Client: The target is hydroxymethylpyrimidine kinase from Bacteroidota.

Target sequence: MTIAGFDPSGGAGILADIKTMEQNGCIGMAVQTANTIQTGDKFLSCNWIDEAIVQAQLELLLSTYKFDVVKIGLVPNLKSLNQWLNICLTHYPALKIVWDPVLSASAGFNFQHNLDDLAETLALVDFITPNWEEAKILSGNEDAIIGAAELSKYCAVLLKGGHHPTQLGKDRLFLSEKTLNFNPKPYQCSPKHGSGCIFASALACNIAKGYPIHKSVLKSKRYIEAVLSSQTGLIGYHAP

Starting minibinder: SPDLSEIDFDGMSEEERLETIREIFEELLSELRNASGGESEATSELITDVYQELFDRFDEPERLDDLIDYNFMRYLAQ

A model of the two together, with the target as the first chain:
């Protein structure tokens, strides 16, 4: 299941999450948190879905179907997120939770967040997938690597290298006692809208399939690299 | 340090590939046990790089894939 926003371009949000899950051999289901007006390079507005509707959809799906993993994307705040996570875990105490901590849109839209509830969120989730800026904000540390290591005391942390000036495409998995560095394949990659959503959803799917964490990360990394090299422009193609 | 580019895996039988992969990881894990300070960090990075290269080469053959994962799990347990 994915709990995230709707992106009408299909490059990010619940559409990208479902495309990714189906291509990785999982049945995807979605609970929409927001309607957005956006394309690959423009973000005009975010309209939050009524939380009573989000909760009703979530409870109906959880009471009807069995879930092994939930991927979290765009949410209005951590207080609402923590309520939804507690509902999920009440239905399925063994549920694995992957959180892509979306804190801003690439077109300069910032989601204001109160981090007072962050410690509760980190105690409820199994994996977080921040980029460098998200890791700094969540940890309160100007060094994203040190910040990710601090966050890893609560849960597994996949620090996404993305467009880092000196370490392009190098992703780091912070486990309790080890850090694993994953290097890119020598593909001709180009920036794609929604690459973070795709990576987090692939990771969620590979975890649901029962792969060890390090293998889940590497399979997901190879998947997103294929999407990043699939075509020109900002929208990637999800090949089988 | 093993150099995987010098190994002709394509010319090997499956049993020869399995044994060669076991030997590579035994050497790397032995180096890790004997390393200290910066050498230990360098060896840990090499083990992860070797894992990624073997993963990319042998993802399809189930026995080889299982052996590669088994040996990487041994590294993680240390």
């Amino acid at each position: 299941m994915t709990i995230a926003g709707f992106d009408p371009s299909g490059g990010a949000g619940i559409l990208a999450d479902i495309k990714t899950m189906e291509q990785n051999g999982c049945i995807g289901m979605a609970v929409q948190t927001a309607n957005t007006i956006q394309t690959g390079d423009k973000f005009l507005s975010c309209n939050w879905i009524d939380e009573a509707i989000v909760q009703a959809q979530l409870e109906l799906l959880l009471s009807t179907y069995k879930f092994d993993v939930v991927k979290i994307g765009l949410v209005p705040n951590l207080k609402s997120l923590n309520q939804w996570l507690n509902i999920c875990l009440t239905h399925y105490p063994a549920l694995k939770i992957v959180w892509d901590p979306v804190l801003s849109a690439s077109a300069g839209f910032n989601f204001q967040h109160n981090l007072d509830d962050l410690a509760e969120t980190l105690a409820l989730v199994d994996f977080i997938t921040p980029n460098w800026e998200e890791a700094k904000i969540l940890s309160g540390n100007e060094d994203a690597i040190i910040g990710a290591a601090e966050l890893s005391k609560y849960c597994a942390v996949l620090l996404k290298g993305g467009h880092h000036p000196t370490q392009l495409g190098k992703d780091r998995l912070f486990l309790s006692e080890k850090t694993l560095n994953f290097n890119p394949k020598p593909y001709q990659c180009s920036p794609k809208h929604g690459s973070g959503c795709i990576f987090a959803s692939a990771l969620a799917c590979n975890i649901a399939k029962g792969y060890p964490i390090h293998k889940s990360v590497l399979k997901s990394k190879r998947y997103i690299e294929a999407v990043l090299s699939s075509q020109t422009g900002l929208i990637g193609y999800h090949a089988p | 340090s093993p150099d995987l580019s010098e190994i002709d895996f394509d010319g090997m039988s499956e049993e020869e590939r399995l044994e060669t992969i076991r030997e590579i990881f035994e050497e790397l894990l032995s180096e890790l046990r004997n390393a200290s300070g910066g050498e230990s960090e360098a060896t840990s990075e090499l083990i992860t790089d070797v894992y990624q290269e073997l993963f990319d080469r042998f993802d399809e053959p189930e026995r080889l894939d299982d052996l590669i994962d088994y040996n990487f799990m041994r590294y993680l347990a240390q």

Consultant: The structures and binding outcomes are all computed rather than measured, so they may be mistaken.

Client: The binder's Y51, on helix 2, packs against target H214 and L218. How does Y51R change the predicted affinity?

Consultant: Predicted affinity falls sharply, and no reliable binding arrangement emerges. The aromatic ring probably covers L218 in a way that charged, flexible arginine cannot, especially near the target's positive K215.

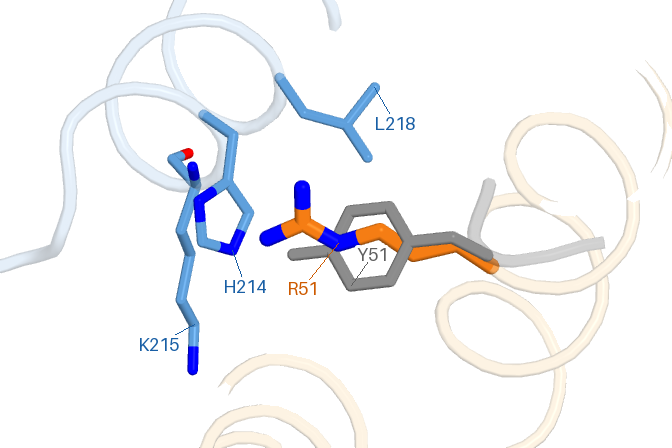
Y51R overlaid on the earlier pose, with the old side chain gray, the new one orange, and target H214, K215 and L218 blue. Here and below, any dashes link polar atoms that lie close in one sampled model; the discussion ignores those that don't recur across predictions.

Client: On binder helix 3, F72 and L76 both touch target L180 and H214, and L76 also reaches target K178. If built, would F72H with L76N beat the starting design?

Consultant: Probably not; it is predicted to fall far short, with no dependable fit. Two polar replacements likely weaken the hydrophobic cover over L180, though their effects can't be separated.

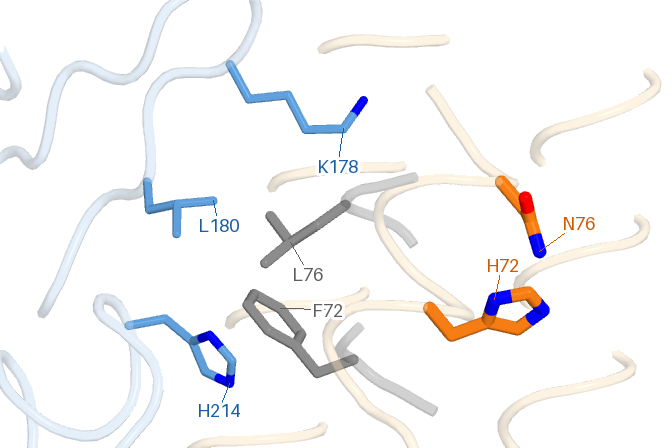
F72H and L76N on the earlier pose, beside target K178, L180 and H214.

Client: The next step pairs Q52V with L76G. Binder Q52, on helix 2, hydrogen-bonds to the target backbone at N181 and N183 and rests against F182 and L218. Does this variant gain or lose affinity?

Consultant: It loses a great deal of predicted affinity, and its placement is uncertain. Valine's side chain cannot make those hydrogen bonds, while glycine removes leucine's packing and tends to loosen helices. Either could be responsible.

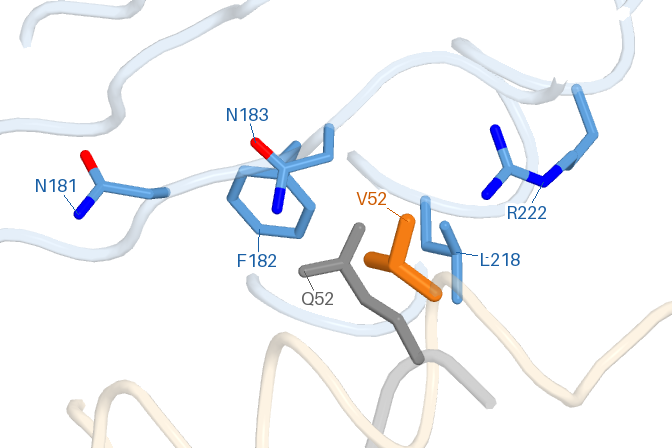
Q52V near target N181, F182, N183 and L218.

Client: I'm considering ordering L76K, which changes only that leucine against target K178, L180 and H214. Does it bind better or worse?

Consultant: Much worse, by prediction, with no clear docking position. Lysine would bring a positive charge beside the target's K178 and onto hydrophobic L180, probably suiting neither.

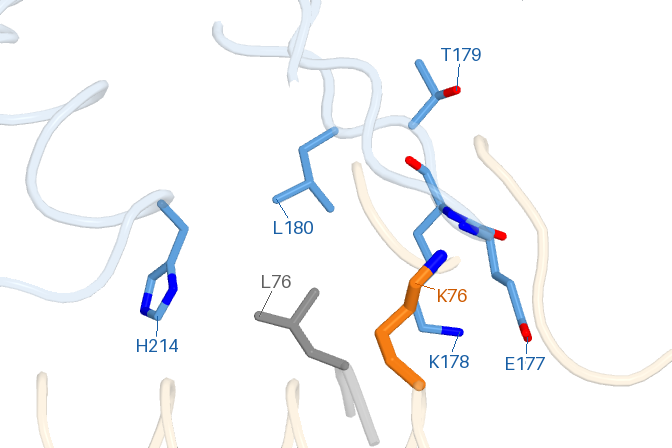
L76K on the earlier pose, near target K178, L180 and H214.

Client: Binder D69, on helix 3, forms a salt bridge with target K215. What is the expected outcome of D69N together with Q52M, at the glutamine that holds the target backbone?

Consultant: Binding is likely to be severely impaired, and the complex cannot be modelled reliably. Methionine lacks glutamine's hydrogen-bonding amide and asparagine lacks aspartate's charge, so either loss might explain it.

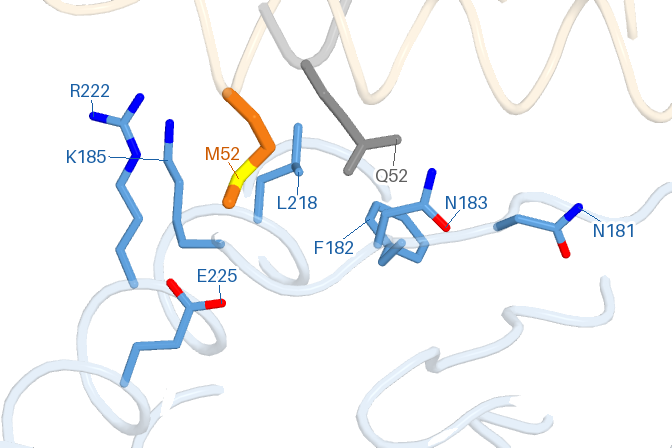
Q52M near target N181, F182, N183 and L218.

Client: Binder D56, on helix 2, forms a salt bridge with target R222 and touches K185. Does D56N make a better or a worse binder?

Consultant: A far worse one, according to the prediction, with no settled position on the target. Asparagine is about the same size but neutral, which suggests that the negative charge matters between these basic residues.

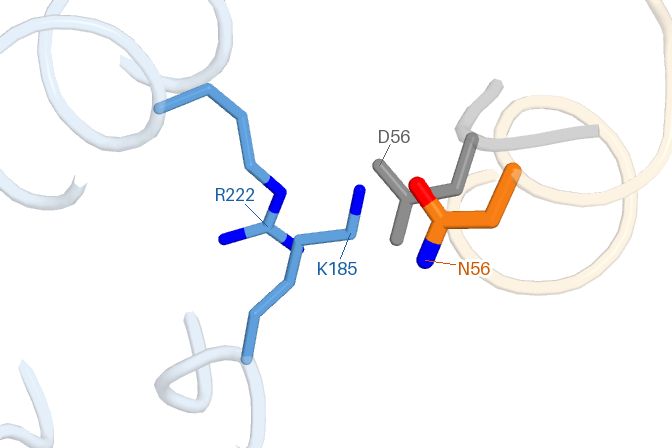
D56N on the earlier pose, beside target K185 and R222.

Client: Back at the binder leucine lying against target K178, L180 and H214, what does L76P do to predicted affinity?

Consultant: Predicted affinity drops steeply, and the binding geometry is unresolved. Proline lacks the backbone hydrogen a helix relies on and has less reach than leucine, so it may spoil both shape and packing.

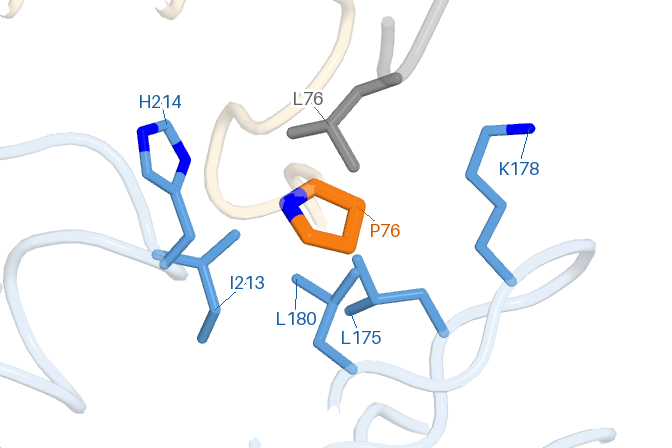
L76P on the earlier pose, near target K178, L180 and H214.

Client: Binder Y51 and Q52 both rest on target L218. Would a variant with Y51Q and Q52Y outdo the best design so far?

Consultant: Probably not; it is expected to trail badly, without a convincing fit. The two residues merely trade places, so position seems to matter: the ring by target H214 and L218, the amide by the target backbone.

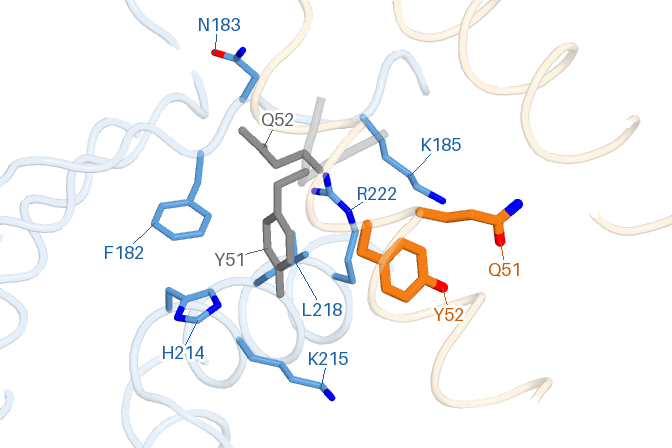
Y51Q and Q52Y near target F182, N183, H214 and L218.

Client: Binder D65, on helix 3, makes a salt bridge to target K215, while the terminal Q78 only grazes target K178. Does D65L with Q78W gain or lose affinity?

Consultant: It loses heavily in the prediction, leaving no trustworthy complex. Leucine cannot pair with K215, which is a plausible cause, but the bulky tryptophan may contribute too.

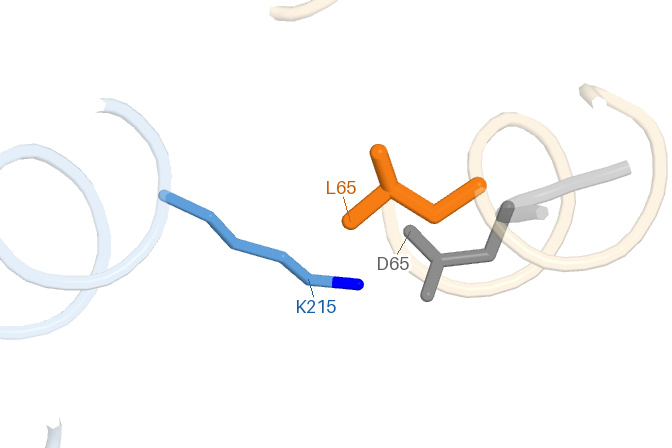
D65L on the earlier pose, beside target K215.

Client: Suppose I order S13D with Q78M. Binder S13 sits in a loop with no lasting target contact, and Q78 just brushes target K178. Is binding better or worse?

Consultant: Better; predicted binding improves, and both substitutions are carried forward in the best design so far. D13 still makes no consistent contact and M78 still only skims K178, so the contacts explain neither the gain nor which substitution supplies it.

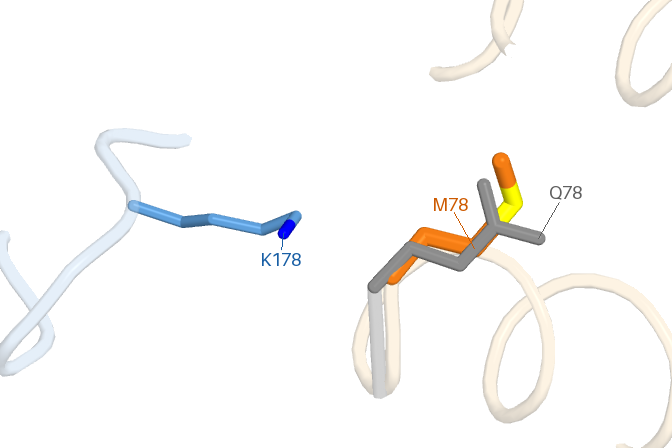
Q78M beside target K178.

Client: In that design, on binder helix 2, E45 scarcely reaches target N181 and D49 hydrogen-bonds to target N183. What should I expect from E45H with D49Q?

Consultant: Likely much weaker binding, with no well-defined placement. Two negative charges disappear opposite a basic surface, and the longer glutamine may miss N183. Neither substitution is tested alone.

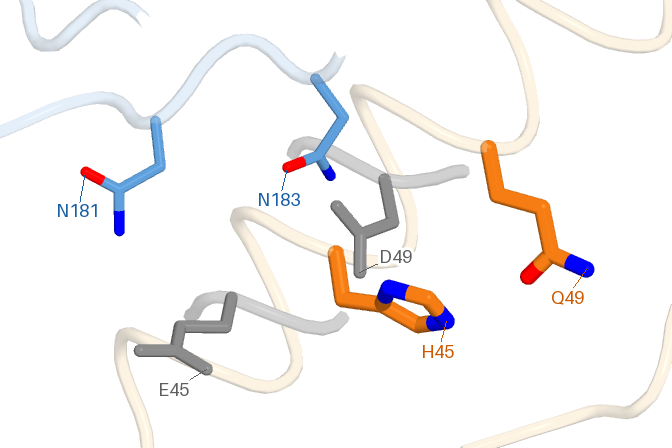
E45H and D49Q on the earlier pose, near target N181 and N183.

Client: Binder D56 still pairs with target R222, and L76 lies against target L180 and H214. Would D56E with L76Y give a better or a worse binder?

Consultant: A much worse binder is predicted, and its orientation is unclear. The charge at one position and some hydrophobic character at the other survive, but both side chains grow, so one or both may no longer fit.

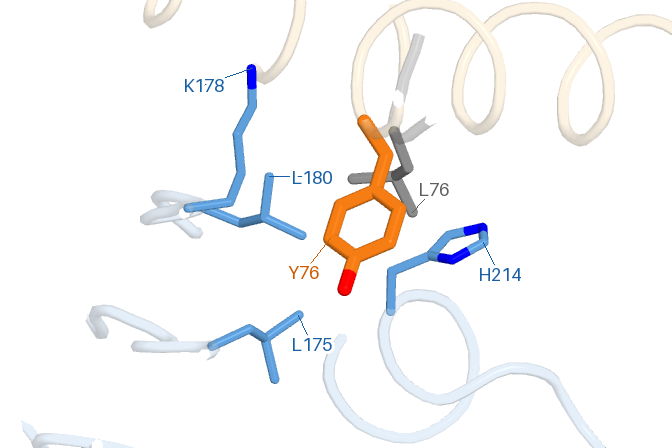
L76Y near target K178, L180 and H214.

Client: Binder F72 covers target L180 and H214, and M78 lightly touches target K178. How does predicted affinity respond to F72L with M78R?

Consultant: Predicted affinity falls a long way, with no credible bound structure. Leucine may be too small to stand in for the ring, or arginine may be repelled by K178, or both.

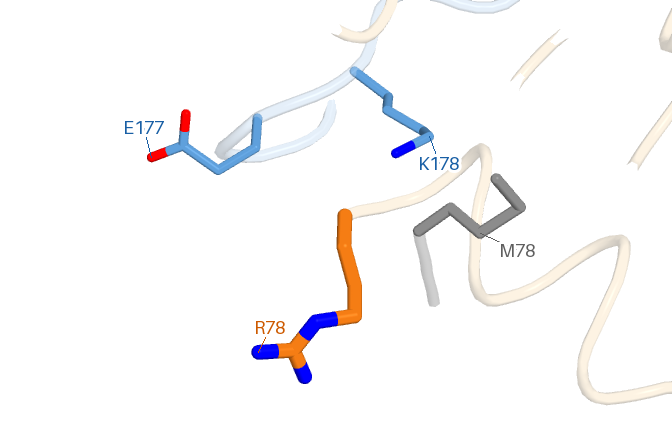
M78R on the earlier pose, near target E177 and K178.

Client: Binder Y75, on helix 3, leans on target K178. If built, would Y75R beat the best design so far?

Consultant: Probably not; it is modelled as far weaker, with no reliable placement. An aromatic ring can lie along lysine's hydrocarbon stem, whereas arginine would presumably set like charges side by side.

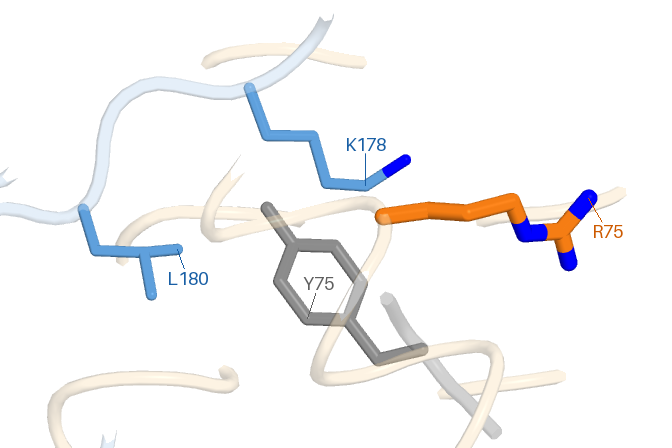
Y75R on the earlier pose, beside target K178 and L180.

Client: F72P replaces the binder ring that meets target L180 and H214. Is affinity gained or lost?

Consultant: Lost, by a wide predicted margin, and the fit is indeterminate. Proline removes the broad packing surface and probably kinks helix 3 as well.

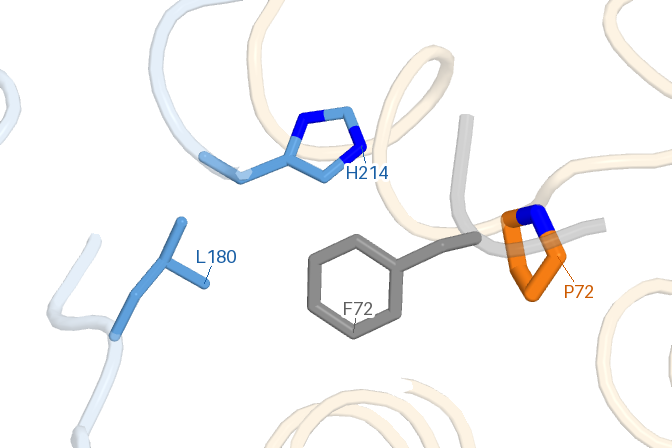
F72P near target L180 and H214.

Client: I'm weighing an order for L76E, at the binder's leucine on those same target residues. Does it bind better or worse?

Consultant: Worse; predicted binding drops greatly. E76 touches and hydrogen-bonds to target H214, and both it and binder Y75 gain backbone hydrogen bonds to target K178. However, its packing against target L180 is gone, and binder M73 loses contact with H214. The new polar bonds apparently cannot repay the lost hydrophobic packing.

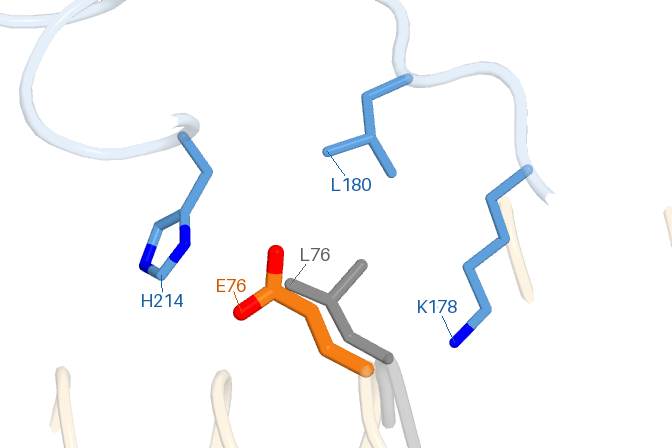
L76E near target K178, L180 and H214.

Client: Binder M73, on helix 3, rests against target H214, and M78 grazes target K178. What is the expected outcome of M73R with M78Q?

Consultant: Likely impaired, though less drastically. R73 still meets H214 and Q78 still brushes K178, so the contacts offer no clear reason. Added positive charge could hurt, as could undoing the earlier Q78M.

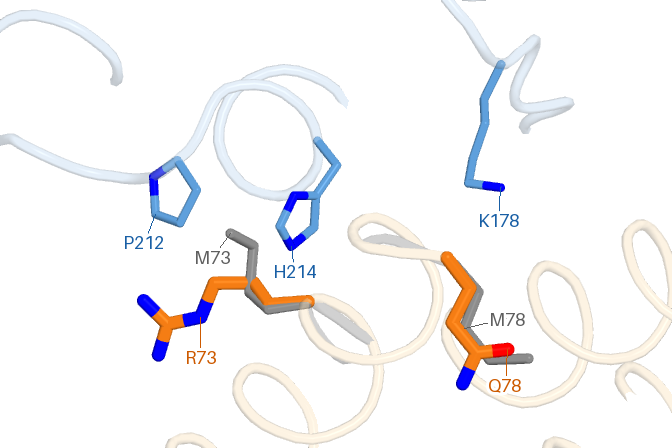
M73R and M78Q near target K178, P212 and H214.

Client: Binder D69 lies against target K215 and forms a salt bridge with it. Does D69E make this a better or a worse binder?

Consultant: A better binder, by prediction, so the substitution is kept. E69 stays against K215 but trades the salt bridge for a hydrogen bond to target H214. The extra methylene probably lets it reach the histidine while keeping a negative charge near the lysine.

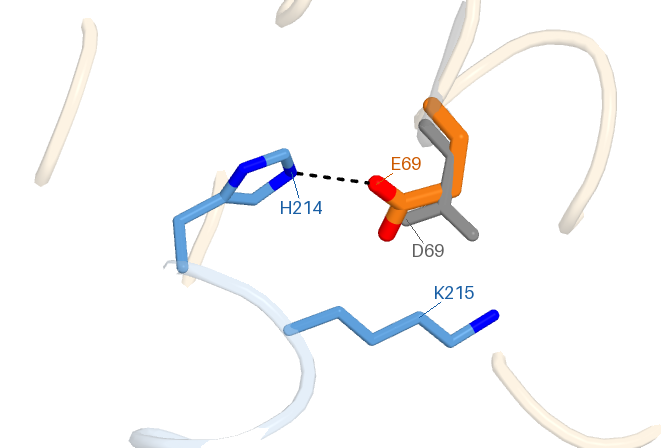
D69E beside target H214 and K215.

Client: Which design comes out best overall?

Consultant: The one carrying S13D, D69E and Q78M. It is predicted to bind far better than the starting design, and its interface is modelled with confidence.

Final sequence: SPDLSEIDFDGMDEEERLETIREIFEELLSELRNASGGESEATSELITDVYQELFDRFDEPERLDDLIEYNFMRYLAM

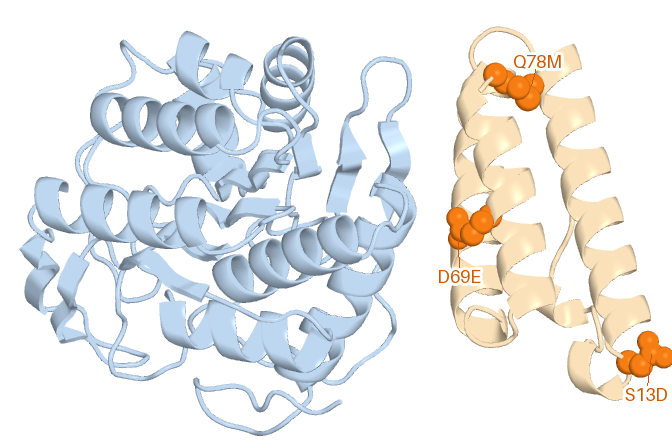
The final complex, with the target pale blue, the binder pale orange, and the side chains changed by S13D, D69E and Q78M as orange spheres.

Client: What does this target want from a binder, then?

Consultant: The predictions favor hydrophobic packing from helices 2 and 3, bordered by acidic side chains. The binder's aromatic Y51 and F55 cover target L218, although F55 is never varied. Binder F72 and L76 cover target L180 and H214, with binder M73 also against H214 and Y75 along target K178. Leucine is preferred at position 76, where lysine, glutamate and proline each fare badly alone.

Among polar contacts, the favored design keeps binder Q52, whose amide holds the target backbone at N181 and N183, and binder D49, which also bonds to N183. Binder D56, D59 and D65 pair with target R222, K219 and K215 respectively, and the evidence for needing the charge is clearest at D56. At binder position 69, glutamate is favored over aspartate. D13 and M78 are worth keeping together, though their benefit is unexplained.

The predictions argue against adding positive charge opposite this basic surface, neutralizing the binder's interface acids, putting polar or charged groups on the hydrophobic patch, and placing proline in helix 3.